Student: The target is an NAD-dependent epimerase/dehydratase family protein from an unclassified Streptomyces, possibly just one domain: MSTTRVMREGVSPVAAASVHYVTPGFLYGRPATTSMTGQWFAAAEAGHPVFYGDTEKRWSWVHVDDLAQAYVGILDNPAIVDGETFVIADEQRLRALDVPYAAVRAAGYTGEISLESAEAGGMMQMAADQDELVTSAKARRLLGLTPRRPSPTDAIDVHHRAWKAARPTG

The starting minibinder has 76 residues: MEFERIEVEVGGRRVTLLESTSPDGFLVQLVRIDDTPRFVAARARFTGTSTVHRVTTPEEADRVLADHRFPLLRRR

Backbone model:
Amino acid sequence: MSTTRVMREGVSPVAAASVHYVTPGFLYGRPATTSMTGQWFAAAEAGHPVFYGDTEKRWSWVHVDDLAQAYVGILDNPAIVDGETFVIADEQRLRALDVPYAAVRAAGYTGEISLESAEAGGMMQMAADQDELVTSAKARRLLGLTPRRPSPTDAIDVHHRAWKAARPTG
Amino acid sequence: MEFERIEVEVGGRRVTLLESTSPDGFLVQLVRIDDTPRFVAARARFTGTSTVHRVTTPEEADRVLADHRFPLLRRR
Repeated sequence: MSTTRVMREGVSPVAAASVHYVTPGFLYGRPATTSMTGQWFAAAEAGHPVFYGDTEKRWSWVHVDDLAQAYVGILDNPAIVDGETFVIADEQRLRALDVPYAAVRAAGYTGEISLESAEAGGMMQMAADQDELVTSAKARRLLGLTPRRPSPTDAIDVHHRAWKAARPTG
Repeated sequence: MEFERIEVEVGGRRVTLLESTSPDGFLVQLVRIDDTPRFVAARARFTGTSTVHRVTTPEEADRVLADHRFPLLRRR
């Protein structure tokens, strides 16, 4: 039996705005300082990277270029997307631990990643302490989504260099 | 609060993602396509759950951002 968790497809109305529920996987690529990989690069420089929660949990990821593709598809296909919910993810199903491991090594950290409980990381880490296994089959079918960036680890050195160049000084 | 800009070209269209974190820990994206705001997305920082609102004017975008306790995008 698959342990895949399919994201909820409903929408929450917000005052006056039309709503489409787009559930991206964890975002990576291009942005340097606000990405999850950026947080792990910073922790590596500080010498104390930490991973919270179940070391076997798996997450779905999406490169920002692929997410941008999906937004254009949604804009351009209003009759098809009306009332629909789309999950936008690369479906690589990496262990959540694989990404910080790659990131801290790219940043030159050679020590161990400290393992802590999800509770020690606070409410957001507790909410993320589960499998996030999703499918973007609907987006591929209806929007013509063609993911071109299959893994957050594939170009982690490029992400690290971009992060160093973009971070604030001081 | 400052937004980080990400520029992507998709089929001749310029997509700009403006991304930041609210004081309450939400990750927020304003999506512009060909320089017009089209979507505002907000989600909890470490979960996969998010809500995306279609917007057609800067005023609609500001209203959605205010619902998530963000400063107005055009305060400059």

Where do they meet?

Tutor: The binder's strands lie against a target helix bearing A68, Y71, V72, L75 and D76. Its fifth strand pairs with the target's backbone around H20, and the preceding loop reaches toward the target's P24 and M124. All structures and changes in binding here come from computation, not measurement.

Student: With that design as the baseline, what does L30D+H53Y do?

Tutor: It is expected to enhance affinity, and becomes the baseline. On the fifth strand, histidine packs against the target's V14, whereas tyrosine meets its V19, plausibly a good partner for the larger ring. Binder position 30 makes no lasting contact either way. The first strand also gains hydrogen bonds, including one from binder E7 to target R30. Neither edit can be credited alone.

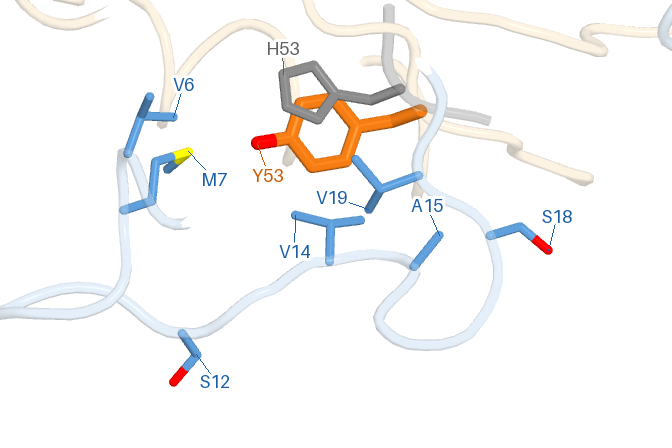
H53Y near target V14 and V19, with the old side chain gray, the new one orange and target residues blue. These views use one predicted model apiece and draw its polar contacts as dashes; the description keeps to bonds found in a majority of the models.

Student: What about F46Y+L73R?

Tutor: Affinity is expected to stay about the same, so the baseline stands. In the loop, tyrosine keeps phenylalanine's contact with target M124 and adds F26, M36 and A128, while binder position 73 stays off the interface. Binder R54 loses its backbone pairing with target S18, which may offset the extra packing.

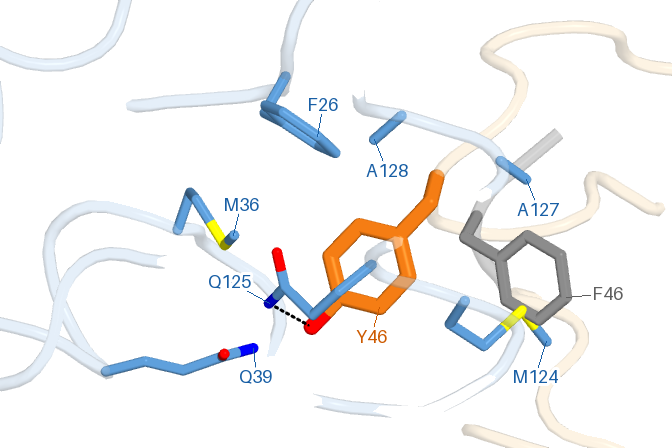
F46Y beside target F26, M36, M124 and A128.

Student: And L17V+R45Y?

Tutor: That mutant is expected to reduce affinity. The shorter valine on the second strand no longer reaches target Y71, although the loop's new tyrosine finds target M124. The binder shifts, and its first strand loses hydrogen bonds to the target's R30 and A32, perhaps costing more than the tyrosine supplies.

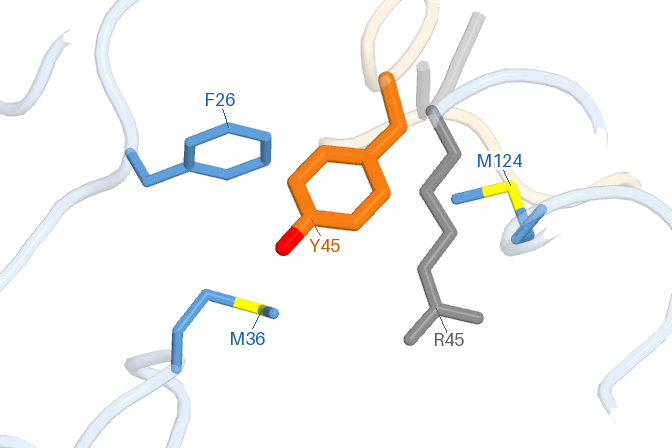
R45Y near target F26, M36 and M124, with the old binder overlaid on the new pose.

Student: How does R38L+F46W fare?

Tutor: It is expected to reduce affinity sharply. Leucine on the fourth strand still packs against target L75, as arginine does, but tryptophan leaves target M124 and only grazes A127. The binder moves, losing hydrogen bonds to the target's R30 and T34. The double ring may be too bulky where phenylalanine and tyrosine fit, though R38L could share the blame.

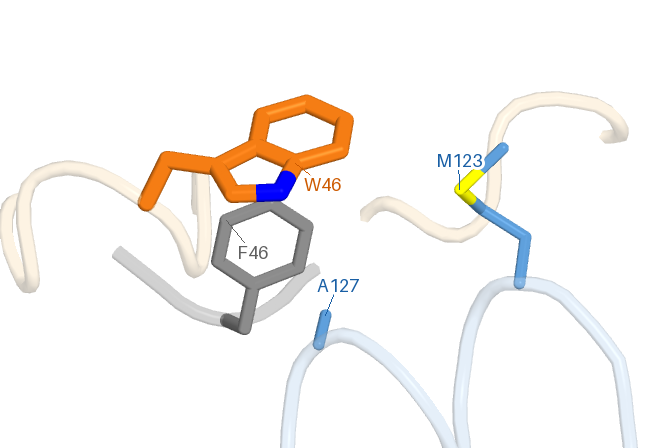
F46W near target M123 and A127, with the old binder overlaid on the new pose.

Student: Suppose we take V8L+D67A.

Tutor: Lower affinity is expected. Valine on the first strand rests on the target's D65 and A68, while leucine trades A68 for V64, and neighboring binder E7 loses its hydrogen bond. The longer side chain may sit poorly against the helix. D67A removes only a glancing touch on the target's S12 and V14.

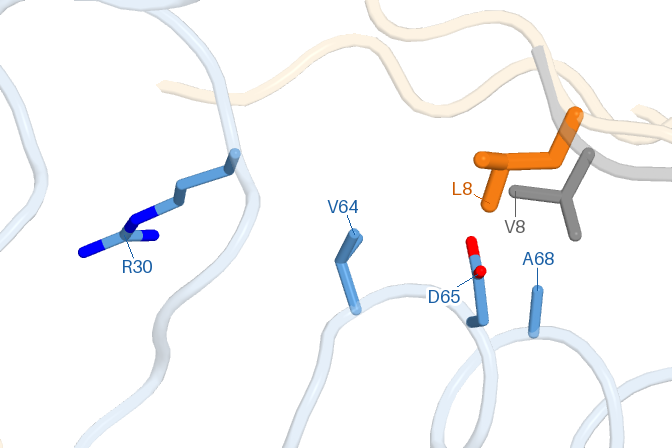
V8L beside target V64, D65 and A68.

Student: What happens with V10S+R13K?

Tutor: The pair is expected to reduce affinity. Binder V10 packs against the target's A68, Q69 and V72, which the small, polar serine hardly reaches. Lysine preserves arginine's salt bridge to target D76 and adds contact with V72, so the lost nonpolar packing at position 10 is the likelier cause.

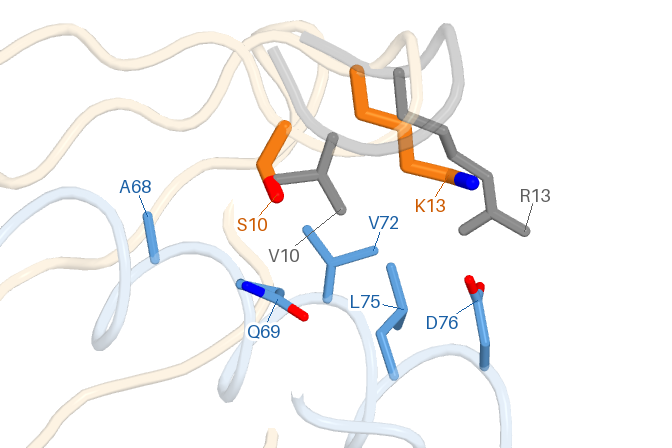
V10S and R13K along target A68, Q69, V72 and D76.

Student: And A41S+E60L?

Tutor: A drop in affinity is expected. Alanine and serine alike just brush target Y71, and the leucine on the binder's first helix comes only into faint contact with target V14. The contacts don't explain this result.

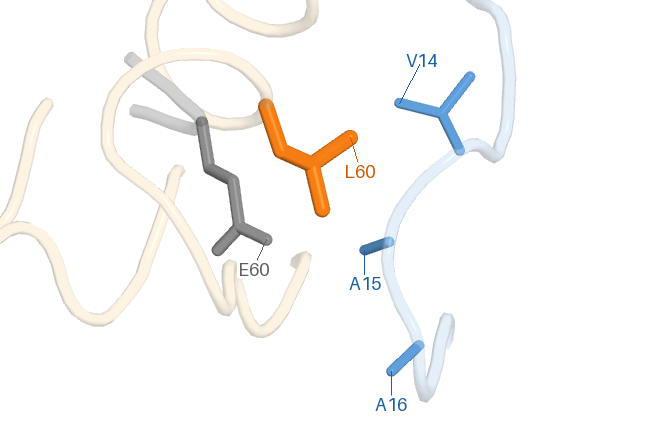
E60L near target V14, A15 and A16.

Student: What does E19R+F39L give?

Tutor: No real change in affinity is expected, and the baseline stays. On the second strand, arginine keeps glutamate's hydrogen bonding to target T34, adds a bond to its backbone and reaches L27. On the fourth, leucine retains the target's Y71 and L75 but gives up phenylalanine's contact with I74. The binder shifts, and its I33 leaves target V72. Gains and losses may cancel.

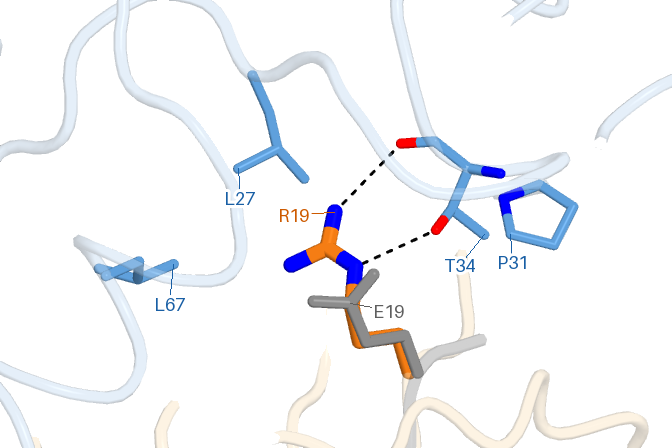
E19R beside target L27 and T34.

Student: How about E7H+S20P?

Tutor: This mutant is expected to reduce affinity. Histidine loses the backbone hydrogen bond between binder position 7 and target R30. Proline, like the serine it replaces, only skims target T34, but it lacks a backbone NH and could distort the second strand. That would fit the shifted pose and neighboring binder E19 losing its hydrogen bond to T34.

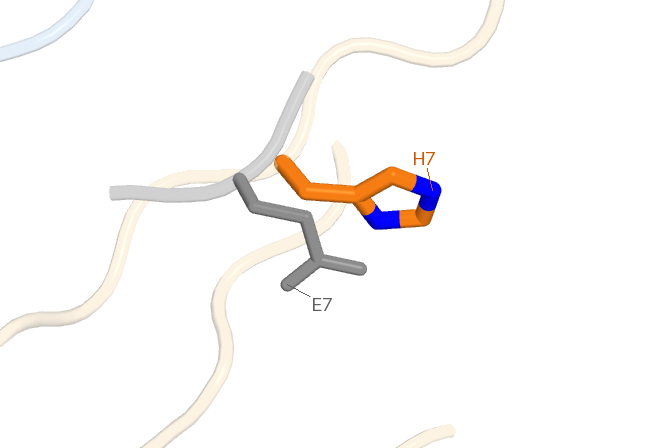
E7H, with no target residue near enough to be drawn.

Student: What follows from L17E+V52S?

Tutor: A large loss of affinity is expected. Glutamate puts a charge where leucine packs against target Y71, and makes little contact. Binder V52 pairs its backbone with target H20 and packs against H20 and V22, but serine keeps neither interaction, and the binder moves. Both edits strip nonpolar surface, and serine favors a strand less than valine, so either could contribute.

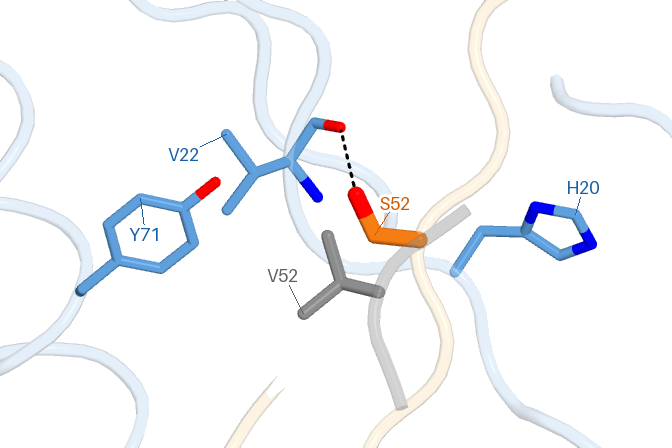
V52S near target H20, V22 and Y71.

Student: And R38F+H68W?

Tutor: Together they are expected to reduce affinity. Where arginine touches target L75, phenylalanine covers Y71, I74 and L75. But the pose changes, and neighboring binder F39 loses I74 and L75, so the new ring seems to displace existing packing. Binder position 68 has no stable contact before or after.

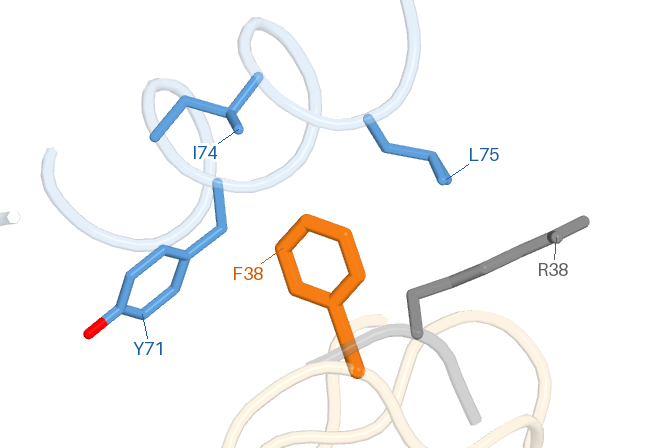
R38F against target Y71, I74 and L75.

Student: What about V8Q+I33V?

Tutor: Affinity is expected to fall. Glutamine keeps valine's contacts with the target's D65 and A68 and adds a hydrogen bond to R30. On the third strand, trimming isoleucine to valine retains target L75 but loses V72, and binder R54 comes unpaired from target S18. An exposed hydrogen bond, competing with water, may not repay those losses.

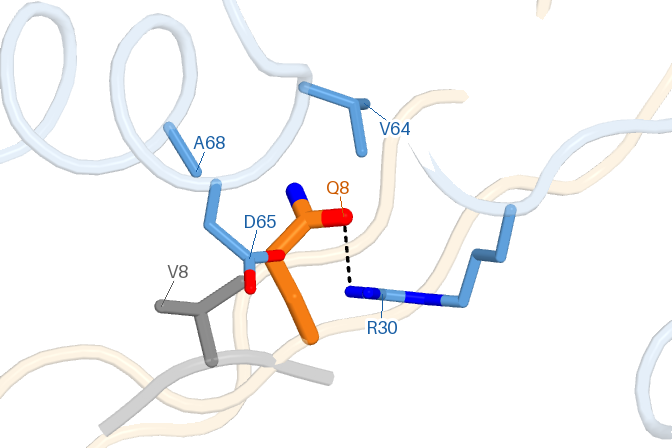
V8Q beside target R30, D65 and A68.

Student: How does E19R+G48R compare?

Tutor: It is expected to enhance affinity, and becomes the new baseline. The loop glycine scarcely meets the target, whereas arginine hydrogen-bonds to the backbone of target P24, packs against F26 and E132, and forms a salt bridge with E132. Its long chain and positive tip suit that mix. Binder R19 again reaches target L27 while bonding to T34. Binder L17 loses target Y71, so that contact appears dispensable here. G48R offers the clearest explanation, but no mutant isolates it.

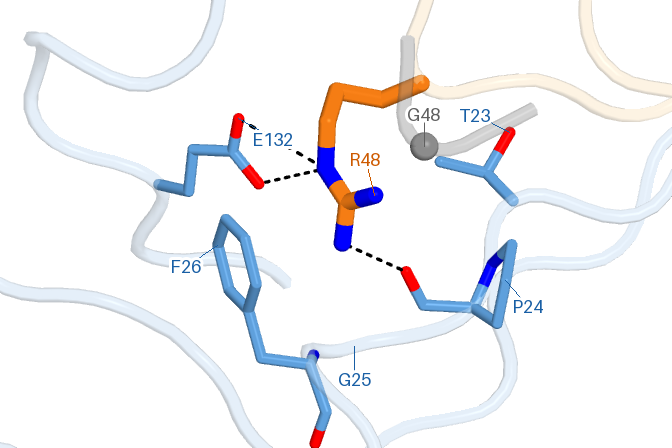
G48R beside target P24, F26 and E132.

Student: From that baseline, what does V10A+R48G do?

Tutor: It is expected to reduce affinity. Glycine gives up the arginine's bonds and packing at the target's P24, F26 and E132. Alanine still meets the target's A68 and Q69 but falls short of V72, echoing the thin contact of serine there. Both losses probably count.

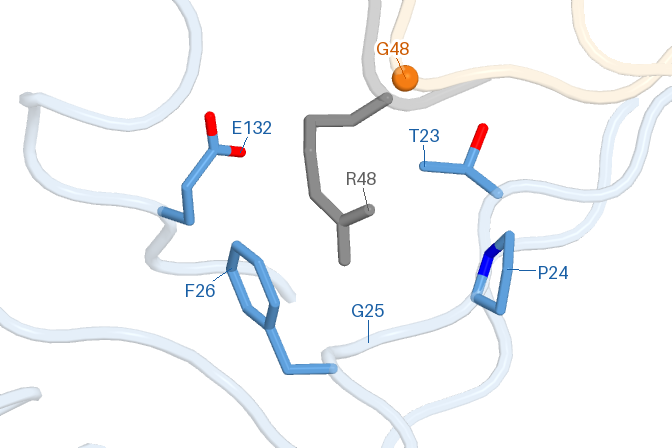
R48G near target P24, F26 and E132.

Student: And V31E+F39W?

Tutor: Much weaker affinity is expected. Both original residues pack against target Y71, and neither replacement does. Glutamate on the third strand has no lasting contact, while tryptophan keeps the target's I74 and L75 and reaches H20. The binder shifts, and its R19 loses the hydrogen bond to target T34. Charge and extra bulk probably both suit this nonpolar patch poorly.

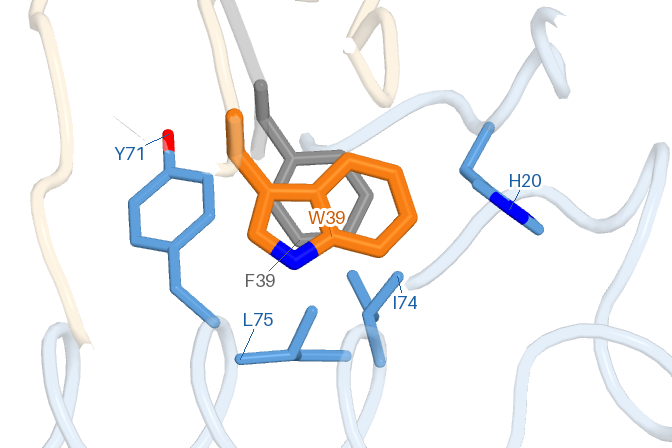
F39W among target H20, Y71, I74 and L75.

Student: What comes of V15M+R48T?

Tutor: It is expected to reduce affinity greatly, though the complex cannot be placed reliably, so its contacts are unknown. In the baseline, V15 on the second strand rests on target A68, where methionine might crowd the helix. Threonine lacks the length and charge to replace arginine's salt bridge with target E132. Both explanations are tentative.

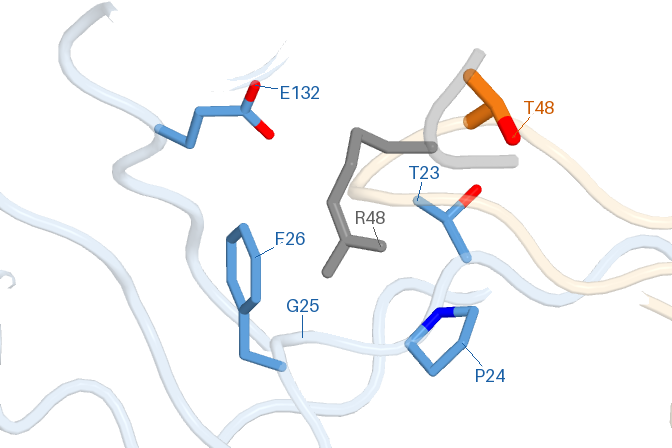
R48T with target P24, F26 and E132.

Student: Which design comes out best overall?

Tutor: The one carrying L30D+H53Y and E19R+G48R. It has a confidently modelled interface and is expected to enhance affinity greatly over the start: MEFERIEVEVGGRRVTLLRSTSPDGFLVQDVRIDDTPRFVAARARFTRTSTVYRVTTPEEADRVLADHRFPLLRRR

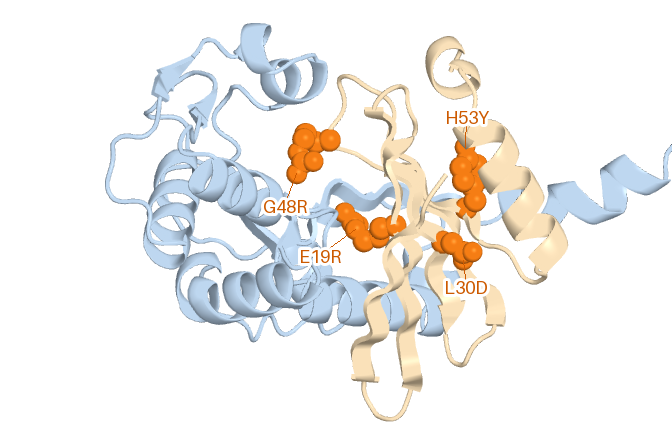
The whole final complex, with the target pale blue, the binder pale orange and side chains that differ from the start as orange spheres.

Student: So what does this target want from a binder?

Tutor: The predictions favor snug nonpolar packing along the target helix from A68 to L75: binder valines at 8, 10, 15 and 31, isoleucine at 33 and phenylalanine at 39. They also favor V52 in a strand paired with the target's H20 to V22, with tyrosine at 53 against target V19.

Around that core, they favor long, positive side chains: R13 at target D76, R19 at L27 and T34, and R48 between P24, F26 and E132. Binder position 46 appears to accept phenylalanine or tyrosine.

Since the edits come in pairs, the cautions are inferences. The predictions argue against shrinking binder positions 10 or 33, small polar residues at 48 or 52, glutamate facing target Y71, tryptophan at 39 or 46, a competing ring at 38, and proline within the second strand.